Editing a minibinder against peroxynitrite isomerase 1

Target, peroxynitrite isomerase 1 from Actinomycetota: MVAPVPLHPDVVALAPLLGVWVGEGTGEYPTVPSFAYTEEITFGHVGKPFLSYVQRTRAADDGRPLHSETGYVRSPAPHCVEWILAHPTGITEILEGILERIVTGEGDTLRIDVESTAVGRSASAKEVSAVGRTIELAGDTLTYSVRMAAVGMPLQHHLSAVLHRA

Starting binder: GSAEFTESELAEIDELFNAMIEEAESSGSSGSSSSDRGFRALLRFVQRFARRNGLSASEARAALRRLFRAFYARYDRYRRRRYFDDDDSQ

This is the structural model for those sequences.
Amino acid sequence: MVAPVPLHPDVVALAPLLGVWVGEGTGEYPTVPSFAYTEEITFGHVGKPFLSYVQRTRAADDGRPLHSETGYVRSPAPHCVEWILAHPTGITEILEGILERIVTGEGDTLRIDVESTAVGRSASAKEVSAVGRTIELAGDTLTYSVRMAAVGMPLQHHLSAVLHRA
Amino acid sequence: GSAEFTESELAEIDELFNAMIEEAESSGSSGSSSSDRGFRALLRFVQRFARRNGLSASEARAALRRLFRAFYARYDRYRRRRYFDDDDSQ
Repeated sequence: MVAPVPLHPDVVALAPLLGVWVGEGTGEYPTVPSFAYTEEITFGHVGKPFLSYVQRTRAADDGRPLHSETGYVRSPAPHCVEWILAHPTGITEILEGILERIVTGEGDTLRIDVESTAVGRSASAKEVSAVGRTIELAGDTLTYSVRMAAVGMPLQHHLSAVLHRA
Repeated sequence: GSAEFTESELAEIDELFNAMIEEAESSGSSGSSSSDRGFRALLRFVQRFARRNGLSASEARAALRRLFRAFYARYDRYRRRRYFDDDDSQ
């Protein structure tokens, strides 16, 4: 007999994120050509007051690996979200913001809207000074956008994607 | 720099934060939809503040995020007192 580990009460509002999400996105930034990618995101838990988060992307044209990141999502108070991330490019992000449930005639939408309160950089990492992320989840569709201030550019749109529950 | 809250707005924010804490205490994990009244009032407060100061949609959301950081700090202090029952030790 196998019993699943119960979800910690602090993160019950985040439960719709759990699982594997696959989809496609696009990237833009003033300093690089626009690009398209495929993506896999996994949210998991071990019954503690956080979710695990793992993500990777591949170029849409030839499938080469592009980016990955990993971290944790927390909700230590009602309607609050923390997202702690590490990137293999030498960047860390602490993002904080809001969690809300938007009730519609079609069902509920979970919305997460966070901005960086700290961005860490190794000595060799490129300059990233601020990040913002908006995630919306409705049923089996997860969409997100990422805003970034980097390499002398002000905070502006960088990535967006649509993913579906695998 | 940033737009400032008036004294009456700060008092309203205090009341909203206290309401949100009370809602969390009374509703538990399953919470009824009525348990969100304080949260909804905070959202309306931010809309009024944004209108008064001519803030863009993105500026209004930034203001809301700043308020939620303040709420989190208050809620965290509240939970620490409740969990440890006593904070008069060093």

All structures and binding changes here were computed, not measured.

Step 1. F39D and R79M replaced two binder residues: F39 (helix 2), which lay against target H79 and E100, and R79 (helix 3), salt-bridged to target D10. Binding was evaluated for the pair, which hurt it in the prediction. No reliable pose emerged, and the starting design remained the reference. An acid beside E100 and the loss of the bridge were both plausible costs.

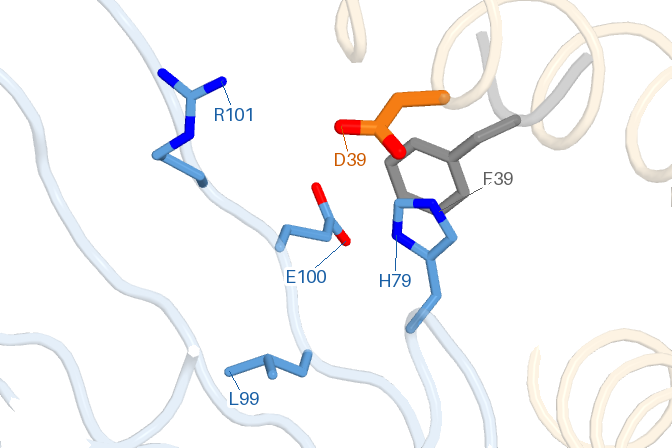
F39D with target H79, L99, E100 and R101, the old side chain in gray, the new in orange and the target's residues in blue. Here and below, any dashes link polar atoms that lie close in one sampled model; some don't hold up in repeat predictions, and the text doesn't count them.

Step 2. F39L, Y72N and Y75L removed three binder rings: F39 and, on helix 3, Y72 (touching target P76 and A77) and Y75 (touching A77 and P78). Bearing these edits, the binder was predicted to bind less strongly, and they were dropped. It could not be placed with confidence, possibly because too much packing surface went at once.

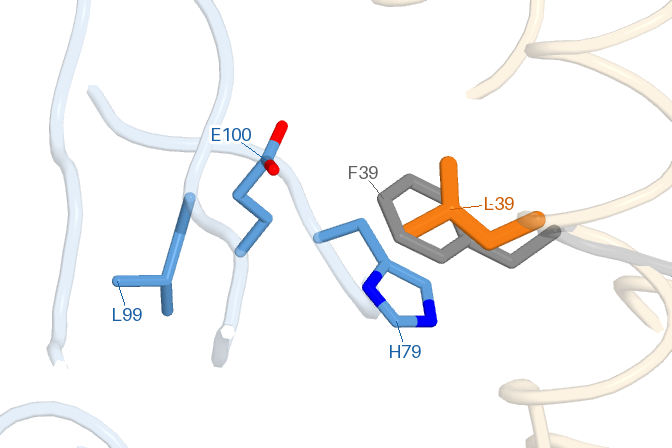
F39L, laid onto the earlier design's pose, with target H79, L99 and E100.

Step 3. S35V changed a helix 2 residue with no stable contact, and F68A removed a helix 3 ring lying on target H79, C80 and I98. Computed against the reference, the outcome was positive for binding, and this became the reference. A68 kept only I98, and V35 made no lasting contact. The ring may have crowded the interface, though neither edit was tested alone.

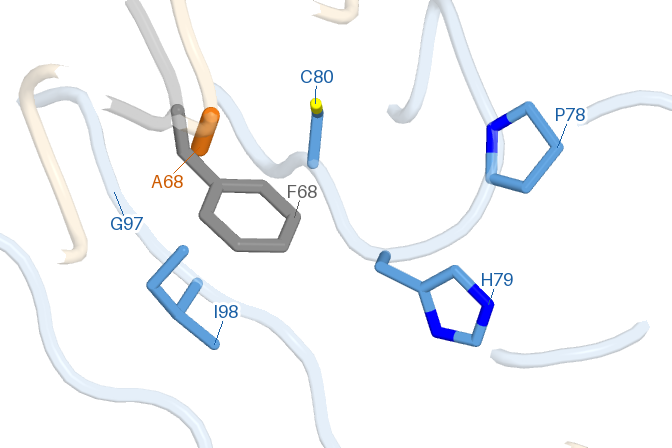
F68A with target H79, C80, G97 and I98.

Step 4. G31F, L43Q and Y72A changed a loop glycine without a steady partner, a helix 2 leucine grazing target E100, and the tyrosine on target P76 and A77. The edits greatly helped predicted binding and were carried forward. F31 packed against target A13, H79, L99, R101 and L110, Q43 hydrogen-bonded to E100, and A72 met target C80. Binder R61 gained a salt bridge to E100, binder R69 packed against target E96, and binder F39 left E100. A ring covering a largely nonpolar patch and an amide suited to the acid probably contributed, in unknown shares.

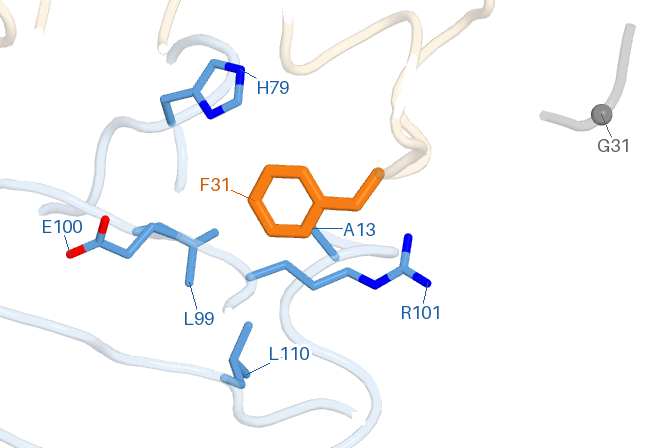
G31F, with the old binder laid onto the new pose, near target A13, H79, L99, R101 and L110.

Step 5. E23A (helix 1) and D76Q (helix 3) removed two acids, neither in steady contact with the target. With them, the binder was expected to bind more strongly, and it became the reference. Binder Q76 rested on target P76 and hydrogen-bonded to its backbone, and binder A72 also reached P76. Binder D36 gained a hydrogen bond to target H79 and a salt bridge to target R101. Glutamine's longer reach and ability to donate a hydrogen bond may explain the gain, although E23A could have contributed.

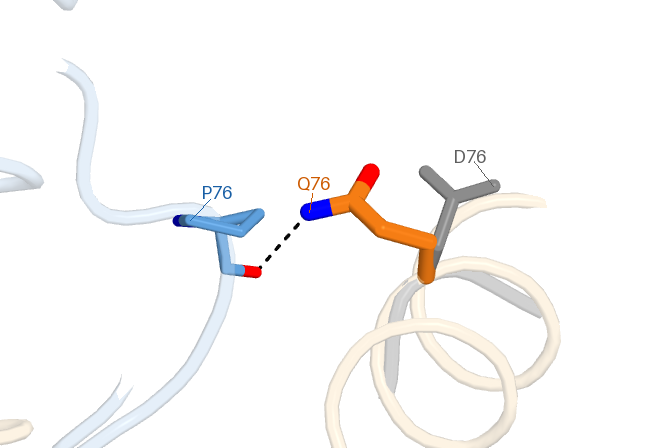
D76Q with target P76.

Step 6. F39I and R79S replaced the ring now on target H79 and I98 and the arginine paired with target D10. The computed outcome was negative for binding, so the reference stood. I39 kept H79 but lost I98, and S79 found no stable partner. Either loss could account for the decline.

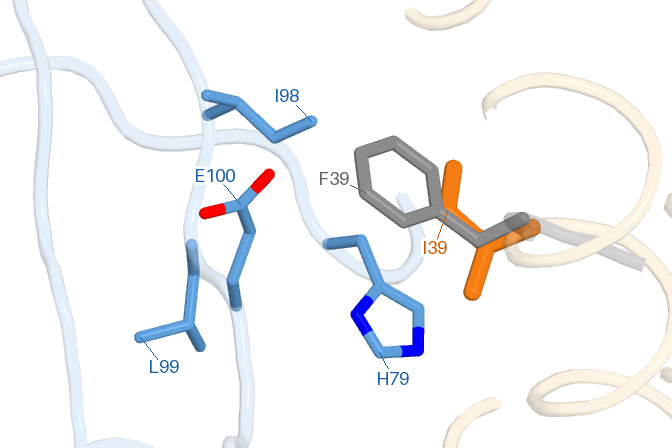
F39I with target H79, I98, L99 and E100.

Step 7. A24M lengthened a helix 1 residue that only brushed target P78, and F39Y added a hydroxyl to the ring on target H79 and I98. The pair neither helped nor hurt modelled binding and was not kept. M24 packed against P78, while Y39 held H79 and traded I98 for packing and a hydrogen bond with target E100. The gains and the loss may have cancelled.

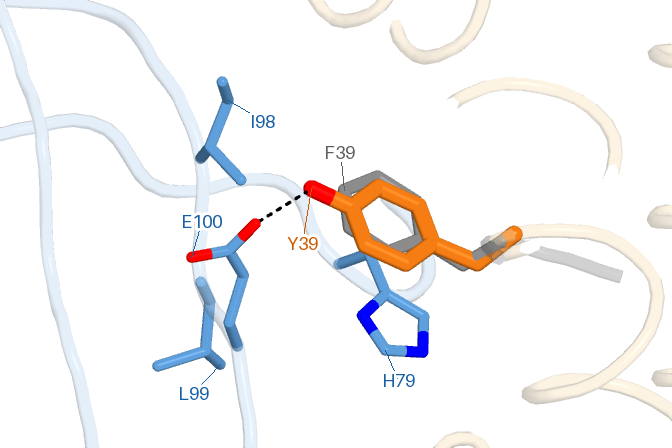
F39Y with target H79, I98, L99 and E100.

Step 8. A24L and R79I changed the alanine at the edge of target P78 and the arginine bridging to target D10. Bearing both, the binder was predicted to bind less strongly, and the reference was retained. L24 settled against P78, but I79 made no steady contact. The missing salt bridge seemed the likelier cause, since a larger residue at 24 had been tolerated in step 7.

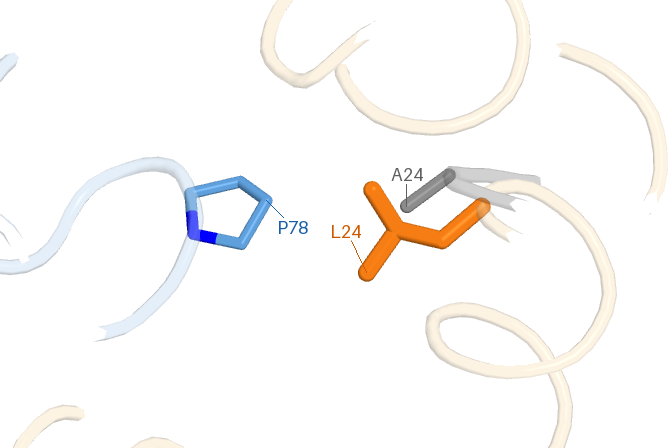
A24L with target P78.

Step 9. A24S, L64Y and Y75F changed the alanine skimming target P78, a helix 3 leucine on target I98, and the tyrosine on target A77 and P78. Against the reference, the computed outcome was negative, and the edits were discarded. Each new residue kept its predecessor's contacts. Elsewhere, binder R65 gained target I98, but binder F39 lost it, Q43 lost its bond to target E100, and A72 left target P76. The bulkier Y64 may have displaced its neighbours, though no edit was isolated.

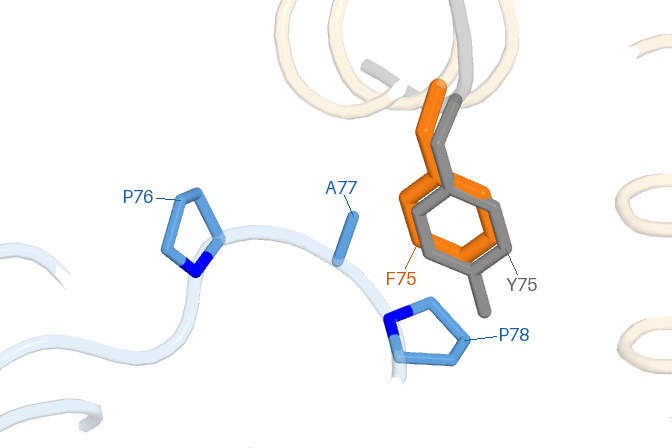
Y75F with target P76, A77 and P78.

Step 10. F31R replaced the loop ring on target A13, H79, R101 and L110, and F71Y altered a helix 3 ring on target A77 and P78. Binding was evaluated, the prediction hardly moved, and the reference stayed. R31 lay against target V12 and A13, near the like charge of R101, and Y71 touched A77 and C80. Binder S30 exchanged P78 for hydrogen bonds to the backbone of target P9 and A13, while binder A24 closed onto P78. These additions may have offset the lost ring.

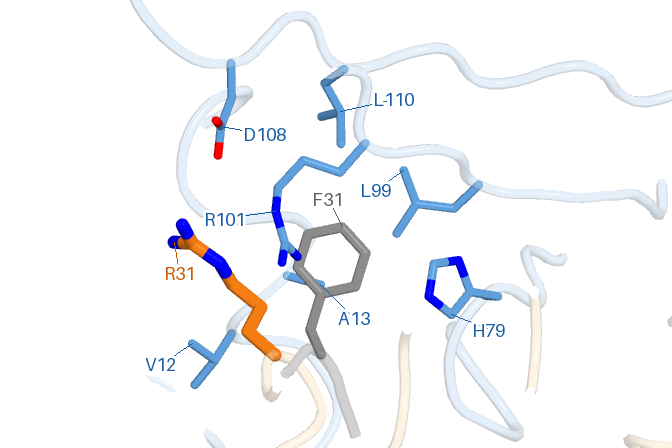
F31R with target V12, A13, H79, R101 and L110.

Step 11. A68W and A72D replaced two helix 3 alanines, the first lightly touching target C80, G97 and I98, the second resting on P76 and C80. With these edits the binder was predicted to bind far less strongly, and they were dropped. No dependable pose was found. Tryptophan probably lacked room, and aspartate would have pressed a charge against a nonpolar surface, so either could have been responsible.

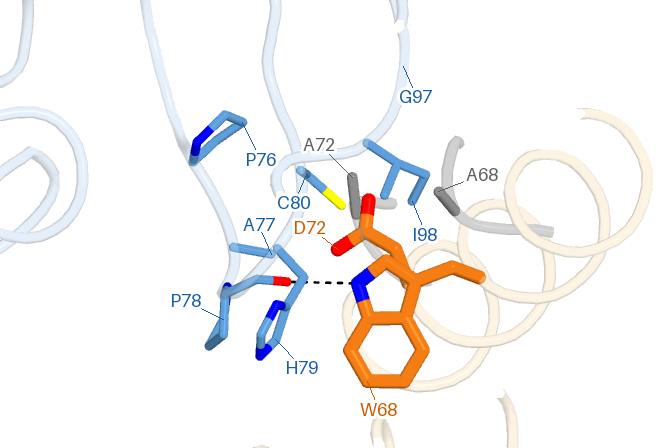
A68W and A72D with target P76, C80, G97 and I98.

Step 12. S30P changed a loop serine on target P78, and S34E a helix 2 serine with no regular partner. The computed outcome was flat for binding, leaving the reference in place. P30 still lay on P78 and E34 stayed free, suggesting that this packing did not need the serine hydroxyl.

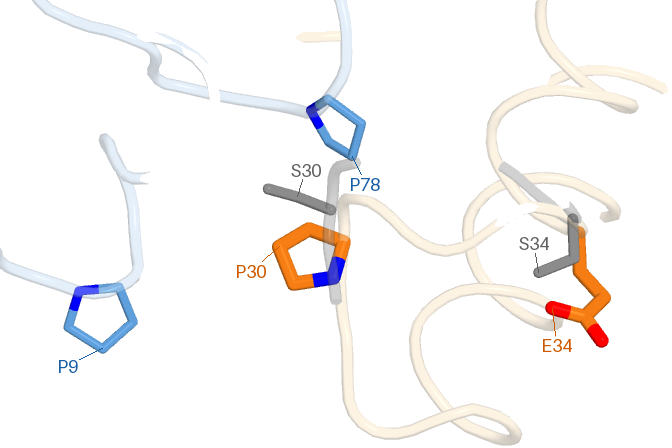
S30P and S34E with target P9 and P78.

Step 13. S30N and F31Y altered the loop serine on target P78 and the adjacent ring on target A13, H79, R101 and L110. They neither helped nor hurt predicted binding and were not adopted. N30 kept P78. Y31 touched target A13, H79 and L99 and hydrogen-bonded to the H79 backbone, while binder A72 lost target P76. The new bond perhaps balanced the lost packing.

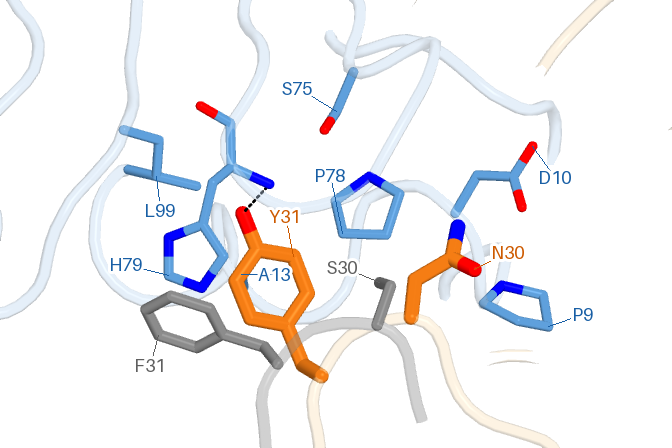
F31Y and S30N with target A13, P78, H79 and L99.

Step 14. S26K (helix 1), V46A (helix 2) and S89D (the C-terminal tail) changed residues with no persistent target contact. Bearing them, the binder was expected to bind with about the same strength, and the reference held. The new side chains also made no stable contact, which probably explains the result.

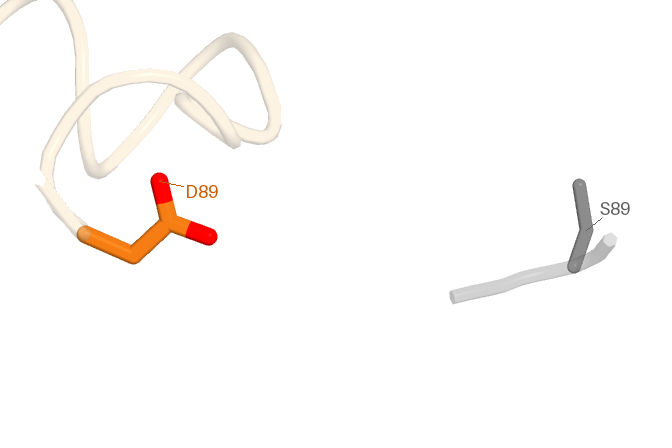
S89D, with the old binder laid onto the new pose and no target residue close enough to draw.

Step 15. S30P again replaced the serine on target P78, and D36T removed the helix 2 acid bonded to target H79 and R101. Computed against the reference, the outcome was flat, and the edits were not kept. P30 retained P78, while T36 only grazed H79 and binder R65 gained packing on target I98. The D36 bonds may have been worth little, or the new packing may have compensated.

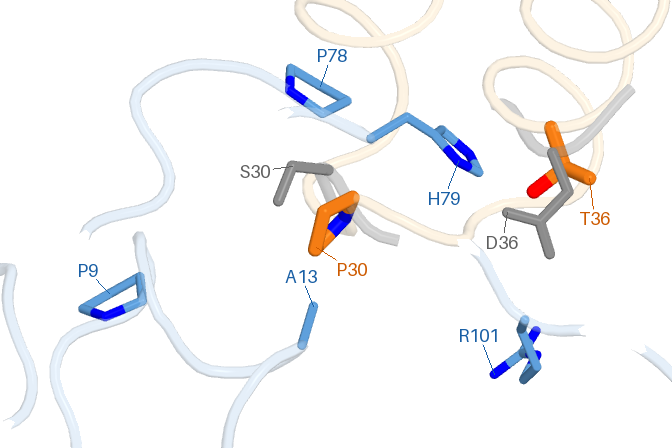
S30P and D36T with target P78, H79 and R101.

The best design was the reference from step 5, carrying E23A, G31F, S35V, L43Q, F68A, Y72A and D76Q. It was predicted to bind far better than the start, with a confidently modelled interface.

Final binder: GSAEFTESELAEIDELFNAMIEAAESSGSSFSSSVDRGFRALQRFVQRFARRNGLSASEARAALRRLARAFAARYQRYRRRRYFDDDDSQ

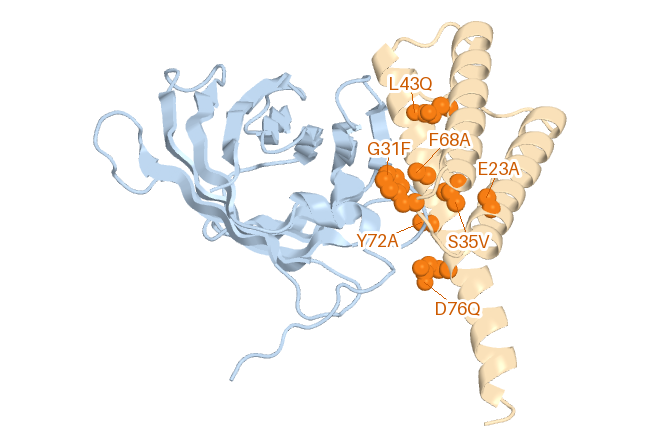
The final complex, with the target pale blue, the binder pale orange and side chains that differ from the start as orange spheres.

The predictions favored a binder that covered the target's P76 to C80 loop and neighbouring I98 with nonpolar surface. Binder F71 and Y75 lay on A77 and P78, V35 on P78, L64 on I98, and F39 on H79 and I98. Only aromatic residues at binder position 39 appeared in designs that held their ground. Positions 68 and 72 did best as alanine. Phenylalanine at 31 extended the interface to target A13 and L110, though variants with tyrosine or arginine there fared similarly.

Around this core, the favored design matched target acids with binder arginines: R79 with D10, R69 with E96, and R65 with D113 and E115. Binder glutamines at 43 and 76 supplied hydrogen bonds to target E100 and the P76 backbone. The predictions argued against replacing binder R79, removing the ring at 39, or combining bulk at 68 with an acid at 72. Because every step combined edits, these preferences for single positions remain inferences.